Designing an antibody against a cold-shock protein

The target is a cold-shock protein from Alteromonadales. Its site combines strands and loops with a little helix, and offers aromatic side chains alongside charged ones.

Target sequence: MKEEKLMQKKTGIVKWFNAQRGYGFIVSESVDEDIILHHSEIQMDGYRKLNPGDKVTFELDETRKEGISALNVVKI

Starting antibody Fv: VH: QVQLQQSGPELVRPGVSVKISCKGSGHGFTDSDMHWVRQSHVKSLEWIGVIEIKFGLTNYNQRFKGKATMTVDKSSSTAYLELARLTSEDSAIYYCSRLEDEGDFFRLYWGQGTTLTVSS VL: DIMLTQSPLSLPVSLGDQASISCRSSQGFLDDDDELSVEWYLQKPGQSPKLLIYKTSNRDSGVPDRFSGSGSGTDFILKISRVEAEDLGVYYCFQLFFGRLTFGGGTKLEIK

Numbering runs sequentially along each chain shown. Antibody residues are marked heavy-chain or light-chain, and all others belong to the target. Every structure and outcome here reflects how a computational model sees the interface, and none comes from an experiment. Each mutant is compared with the baseline, the best design so far, and its changes are carried forward only where stated.

1. What do heavy-chain Asp31→Pro and light-chain Gly99→Val do? They are predicted to be damaging. The proline loses the aspartate's backbone hydrogen bond to target Arg21, while the valine keeps a backbone bond to Gln20 and adds contact with Arg21. Elsewhere, heavy-chain Lys74 loses its salt bridge to Glu66. The lost polar contacts may outweigh the added packing.

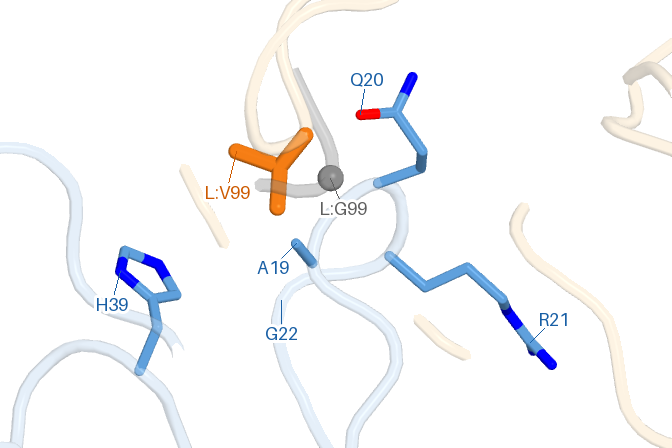
Light-chain Gly99→Val near target Gln20, Arg21 and His39, with the old side chain gray, the new one orange and target residues blue. The close-ups each come from a single predicted structure, whose polar contacts are dashed; the text follows the consensus of the predictions, so the two can differ.

2. How do light-chain Leu96→Phe and Phe98→Asp fare? The calculation disfavors them. The new phenylalanine reaches Arg21 as well as Gln20. The aspartate preserves backbone bonds to Ala19 and Gln20 and stays against His39, but gives up the old ring's packing with Phe17, Ala19, Gly22 and Arg48. A charge may suit this partly nonpolar patch poorly.

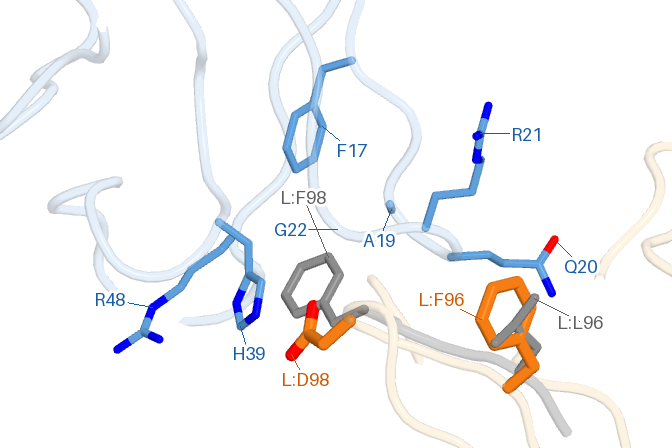
Light-chain Leu96→Phe and Phe98→Asp among target Phe17, Ala19, Gln20, Arg21 and His39.

3. What about heavy-chain Lys54→Arg and Phe106→Leu? This mutant is predicted to be advantageous and becomes the baseline. The arginine, like the lysine, only grazes Glu66. The leucine rests against Gln20 and Arg21 without the ring's reach to Asn18, and heavy-chain Asp33 gains contact with Tyr23. A smaller side chain may let its neighbors settle better.

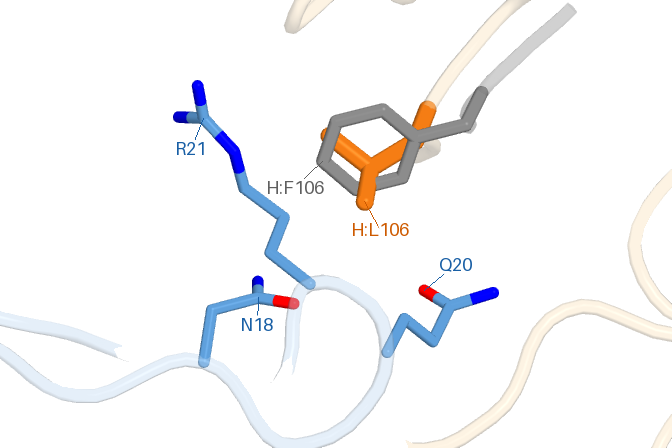
Heavy-chain Phe106→Leu beside target Asn18, Gln20 and Arg21.

4. What follows from heavy-chain Asp33→Ile and Leu106→Phe? The pair is strongly disfavored by the calculation. Isoleucine touches Arg21 but cannot reproduce the aspartate's salt bridge to it or its hydrogen bond to Tyr23. The restored phenylalanine still meets Gln20 and Arg21. Removing the arginine's charged partner is a likely cost, although the reversal may contribute.

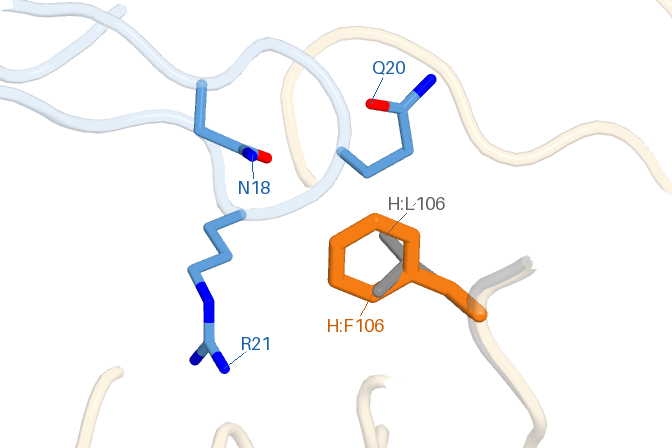
Heavy-chain Leu106→Phe near target Asn18, Gln20 and Arg21, with the old binder laid onto the new pose.

5. How does the model judge light-chain Phe98→Leu and Gly99→Thr? It predicts damage. The leucine picks up Phe17 and Tyr47 but loses His39 and a backbone bond to Gln20. The threonine keeps glycine's backbone bond to Gln20 and drops the one to Arg21. Heavy-chain Asp33 also lets go of Tyr23, so thinner hydrogen bonding may be responsible.

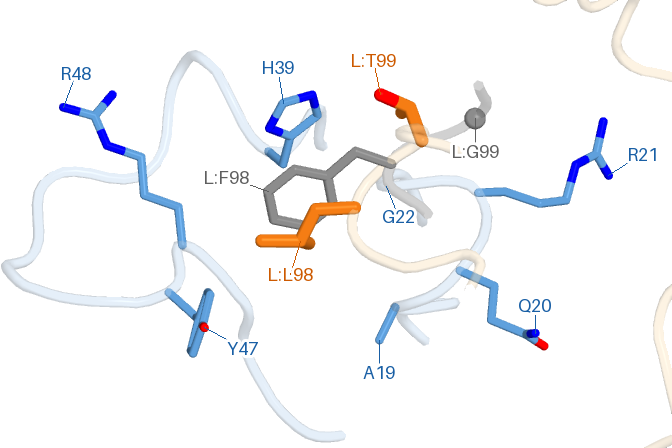
Light-chain Phe98→Leu and Gly99→Thr with target Ala19, Gln20, Arg21, His39 and Tyr47.

6. What happens with heavy-chain Asp33→Phe and light-chain Leu30→Glu? They are predicted to be severely damaging. The aspartate bonds to Arg21 and Tyr23 in the baseline, whereas the leucine merely brushes Tyr47. The model cannot place the mutant reliably, so its contacts are unknown, but removal of the salt bridge is again a plausible cause.

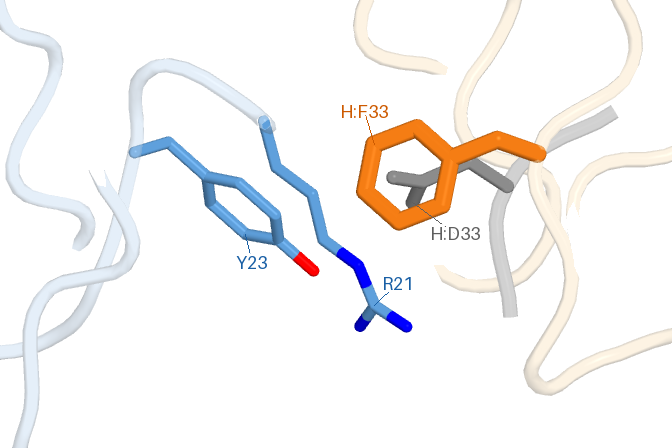
Heavy-chain Asp33→Phe with target Arg21 and Tyr23.

7. What comes of heavy-chain Gly56→Leu and light-chain Gly99→Ser? The calculation favors them, and both join the baseline. The leucine lies against Glu66, where glycine only skimmed Arg64. The serine retains the backbone bond to Gln20, loses that to Arg21 and adds a hydrogen bond to His39. Heavy-chain Phe55 and Leu57 gain packing with Tyr23 as heavy-chain Asp33 releases it. Either change could account for the gain.

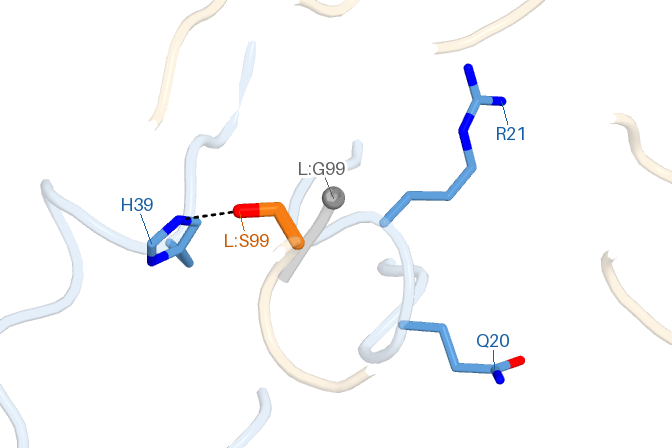
Light-chain Gly99→Ser beside target Gln20, Arg21 and His39.

8. How do heavy-chain Ser32→Ala and Arg54→Lys compare? They are predicted to be tolerated, with no clear gain, so the baseline stays. Before and after, the first position hardly reaches Arg21 and the second hardly reaches Glu66, which may explain the indifference. A new salt bridge from heavy-chain Glu52 to Arg21 brings no net benefit.

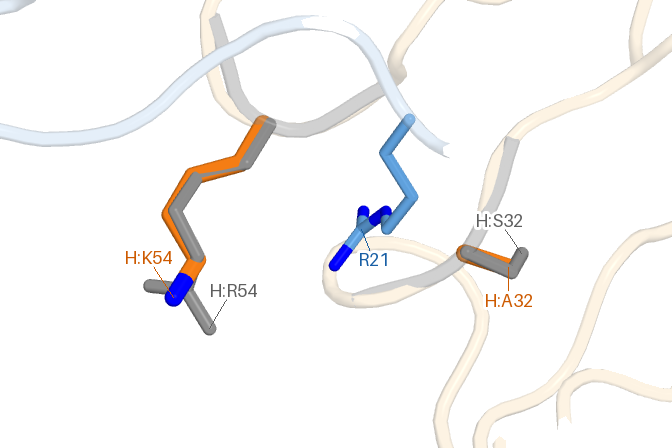
Heavy-chain Ser32→Ala and Arg54→Lys with target Arg21.

9. What is the effect of light-chain Leu30→Phe and Phe97→Arg? The calculation finds little difference. The new phenylalanine keeps the leucine's contact with Tyr47 but not Lys49. The arginine gives up the old ring's packing against Tyr47 and only skirts the target. This part of the interface seems to allow some variation.

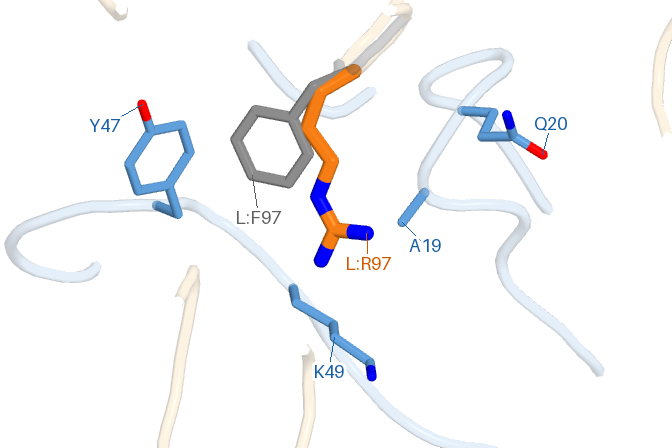
Light-chain Phe97→Arg near target Ala19, Gln20, Tyr47 and Lys49.

10. What about heavy-chain Asn59→Thr with light-chain Phe97→Tyr? This mutant is disfavored by the calculation. The threonine loses a faint contact with His39, and the tyrosine lies against Ala19 and Gln20 instead of Tyr47. Heavy-chain Leu57 comes away from Tyr23 and Ile36, a loss that new hydrogen bonds elsewhere may not repay.

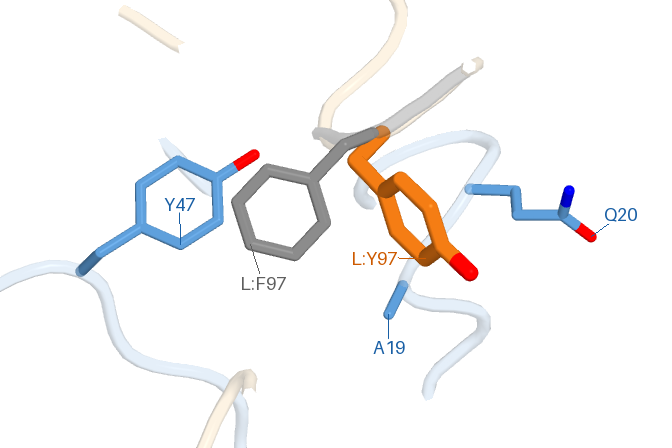
Light-chain Phe97→Tyr with target Ala19, Gln20 and Tyr47.

11. How do heavy-chain Phe55→Tyr and Leu106→Met fare? Together they are predicted to be tolerated, leaving the baseline as it is. Tyrosine preserves the packing with Tyr23, Phe25 and Ile36 and the backbone bond to Arg64. Methionine covers Gln20 and Arg21 as leucine does. Similar side chains appear to do similar jobs here.

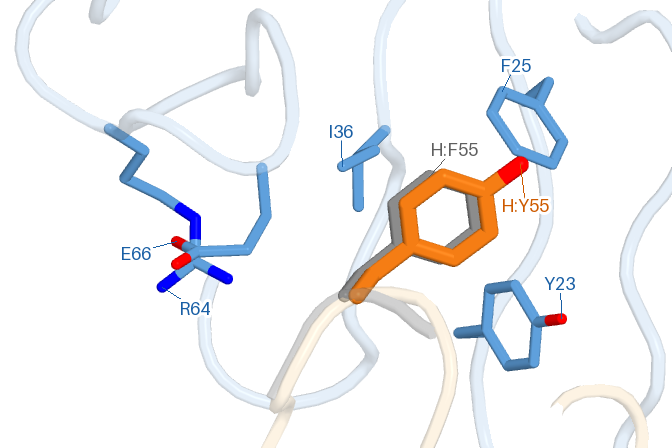
Heavy-chain Phe55→Tyr among target Tyr23, Phe25, Ile36 and Arg64.

12. What do heavy-chain Gly28→Ser and light-chain Phe98→Ile do? They are predicted to be advantageous and are carried forward. Neither glycine nor serine holds a lasting target contact. The isoleucine keeps Ala19, including the backbone bond, and His39, while shedding Phe17, Tyr47 and Lys49. Heavy-chain Asn59 now meets His39 and heavy-chain Phe55 meets Glu66. A compact side chain may improve the overall fit, though neither change is tested alone.

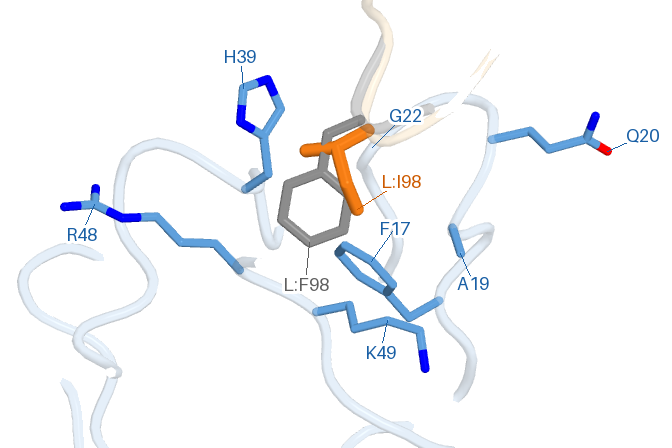
Light-chain Phe98→Ile near target Phe17, Ala19, His39 and Lys49.

13. What happens with heavy-chain Leu99→Phe and light-chain Ile98→Arg? The calculation strongly disfavors them. The phenylalanine loses the leucine's marginal contact with Arg21. The arginine makes backbone bonds to Ala19 and Gln20 and touches His39, but no longer nestles against Ala19. Heavy-chain Phe55 and Leu57 both leave Tyr23, suggesting that the added bulk or charge disturbs the wider interface.

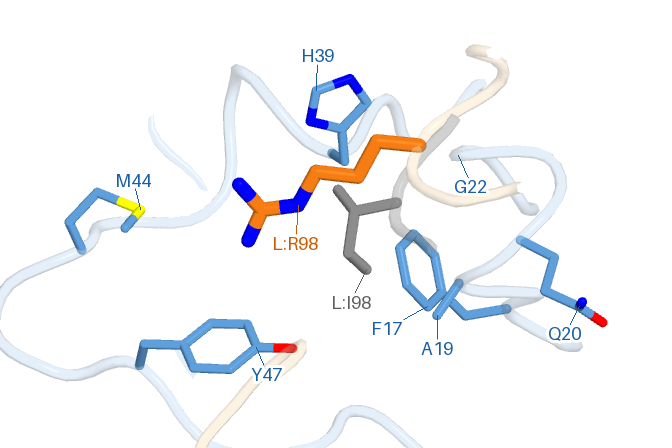
Light-chain Ile98→Arg with target Phe17, Ala19, Gln20 and His39.

14. What if light-chain Ile98→Phe and Ser99→Gly restore the starting residues? The result is predicted to be damaging. The ring adds Phe17 and Arg48, and backbone bonding increases, but the serine's hydrogen bond to His39 disappears. Heavy-chain Phe55 and Leu57 again lose Tyr23. These particular contacts may matter more than those gained.

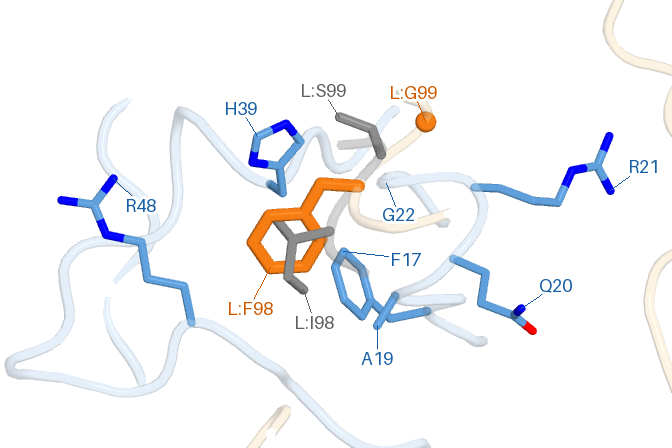
Light-chain Ile98→Phe and Ser99→Gly among target Phe17, Ala19, Gln20, His39 and Arg48.

15. How does the model judge heavy-chain Leu57→Met and light-chain Ser99→Glu? It strongly disfavors the pair. Methionine retains the leucine's contacts with Tyr23, Ile36 and His38. Glutamate keeps the serine's bonds, adds one to His38 and presses against Arg21 and His39. Those contacts do not explain so large a drop. Crowding is possible, since heavy-chain Asn59 loses His39 and heavy-chain Phe55 loses Tyr23.

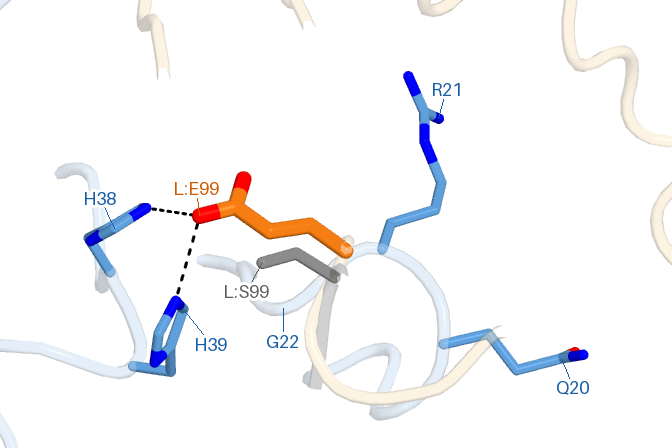
Light-chain Ser99→Glu beside target Gln20, Arg21, His38 and His39.

16. What comes of heavy-chain Asp31→Trp and Leu99→Arg? They are predicted to be highly damaging. Tryptophan keeps the backbone bond to Arg21, the new arginine loses only a glancing contact with it, and heavy-chain Asn59 leaves His39. Such modest shifts explain little. Removing a negative charge and adding a positive one near target Arg21 may be the real cost.

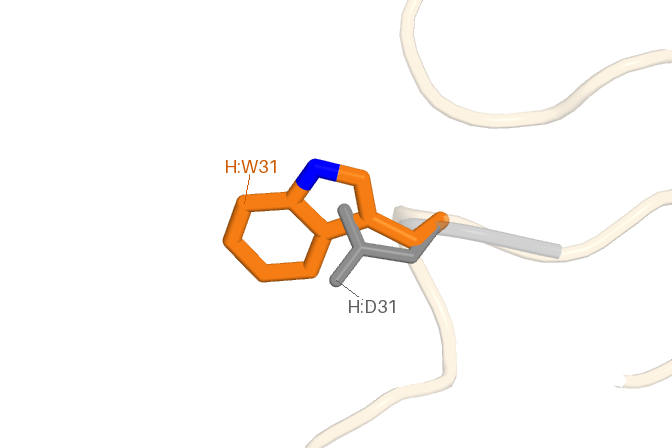
Heavy-chain Asp31→Trp, with no target residue close enough to be drawn.

17. What about heavy-chain Ser32→Gly with light-chain Ser99→Phe? This mutant is heavily disfavored by the calculation. The glycine, like its predecessor, scarcely meets Arg21. The phenylalanine keeps the backbone bond to Gln20 and leans on Arg21, Gly22 and His39, but forfeits the hydrogen bond to His39. Heavy-chain Asp31 loses its bond to Arg21 and heavy-chain Asn59 loses His39, consistent with a ring too large for the space.

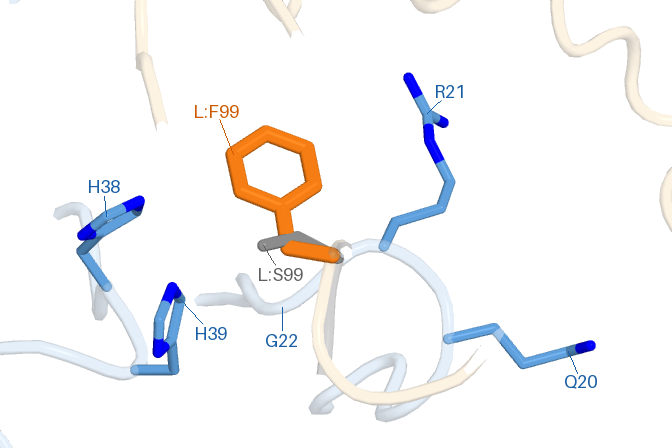
Light-chain Ser99→Phe near target Gln20, Arg21, Gly22 and His39.

18. How do heavy-chain Leu57→Tyr and light-chain Phe97→Lys fare? They are predicted to be damaging. The tyrosine holds Ile36 and His38 but exchanges Tyr23 for Arg64. The lysine keeps Tyr47 and loses Lys49, perhaps through repulsion between like charges. Since arginine at that light-chain position is tolerated in mutant 9, charge alone is a doubtful explanation, and the loss of Tyr23 may matter more.

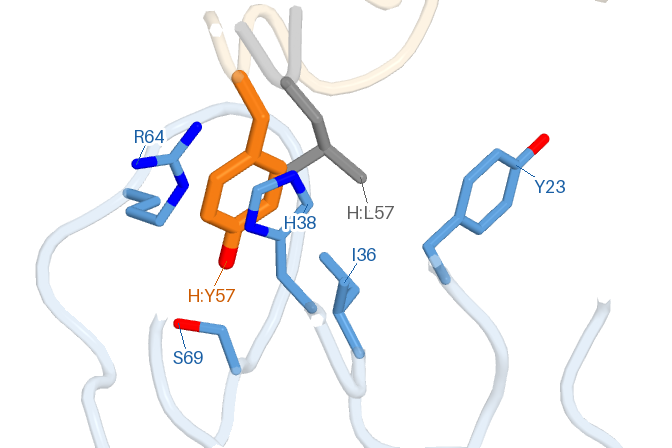
Heavy-chain Leu57→Tyr with target Tyr23, Ile36, His38 and Arg64.

The best design overall is mutant 12, which the calculation favors far above the start and models with a confident interface. It carries heavy-chain Gly28→Ser, Lys54→Arg, Gly56→Leu and Phe106→Leu, with light-chain Phe98→Ile and Gly99→Ser.

Final sequence: VH: QVQLQQSGPELVRPGVSVKISCKGSGHSFTDSDMHWVRQSHVKSLEWIGVIEIRFLLTNYNQRFKGKATMTVDKSSSTAYLELARLTSEDSAIYYCSRLEDEGDFLRLYWGQGTTLTVSS VL: DIMLTQSPLSLPVSLGDQASISCRSSQGFLDDDDELSVEWYLQKPGQSPKLLIYKTSNRDSGVPDRFSGSGSGTDFILKISRVEAEDLGVYYCFQLFISRLTFGGGTKLEIK

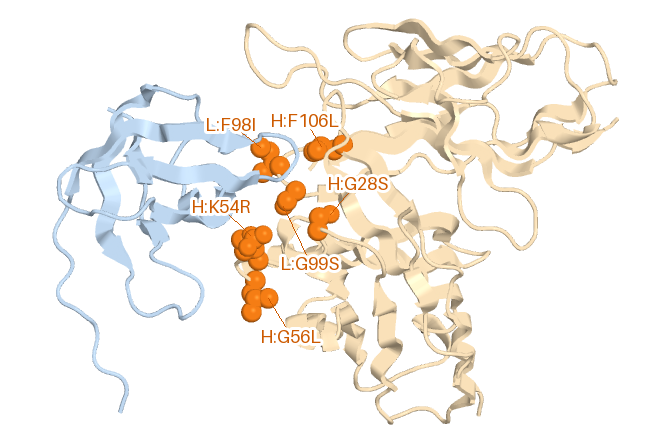
The final complex, with the target pale blue, the binder pale orange and side chains that differ from the start as orange spheres.

What does this target want from a binder? Because the changes come in pairs, preferences at single positions are inferences. In the heavy chain, the predictions favor an acidic partner for target Arg21, supplied by heavy-chain Asp33. They also favor nonpolar cover over Tyr23, Phe25, Ile36 and His38, from an aromatic ring at heavy-chain 55 and leucine at heavy-chain 57, with heavy-chain Leu56 alongside against Glu66. Leucine or methionine suits heavy-chain 106, next to Gln20 and Arg21.

In the light chain, the predictions favor backbone hydrogen bonds from positions 98 and 99 to target Ala19 and Gln20. The preferred side chains are a compact, nonpolar isoleucine at light-chain 98 and a small serine at light-chain 99 that can bond to His39.

The calculation disfavors mutants that make heavy-chain 33 nonpolar, enlarge heavy-chain 99, put a charge at light-chain 98 or place side chains larger than serine at light-chain 99, even when they add contacts.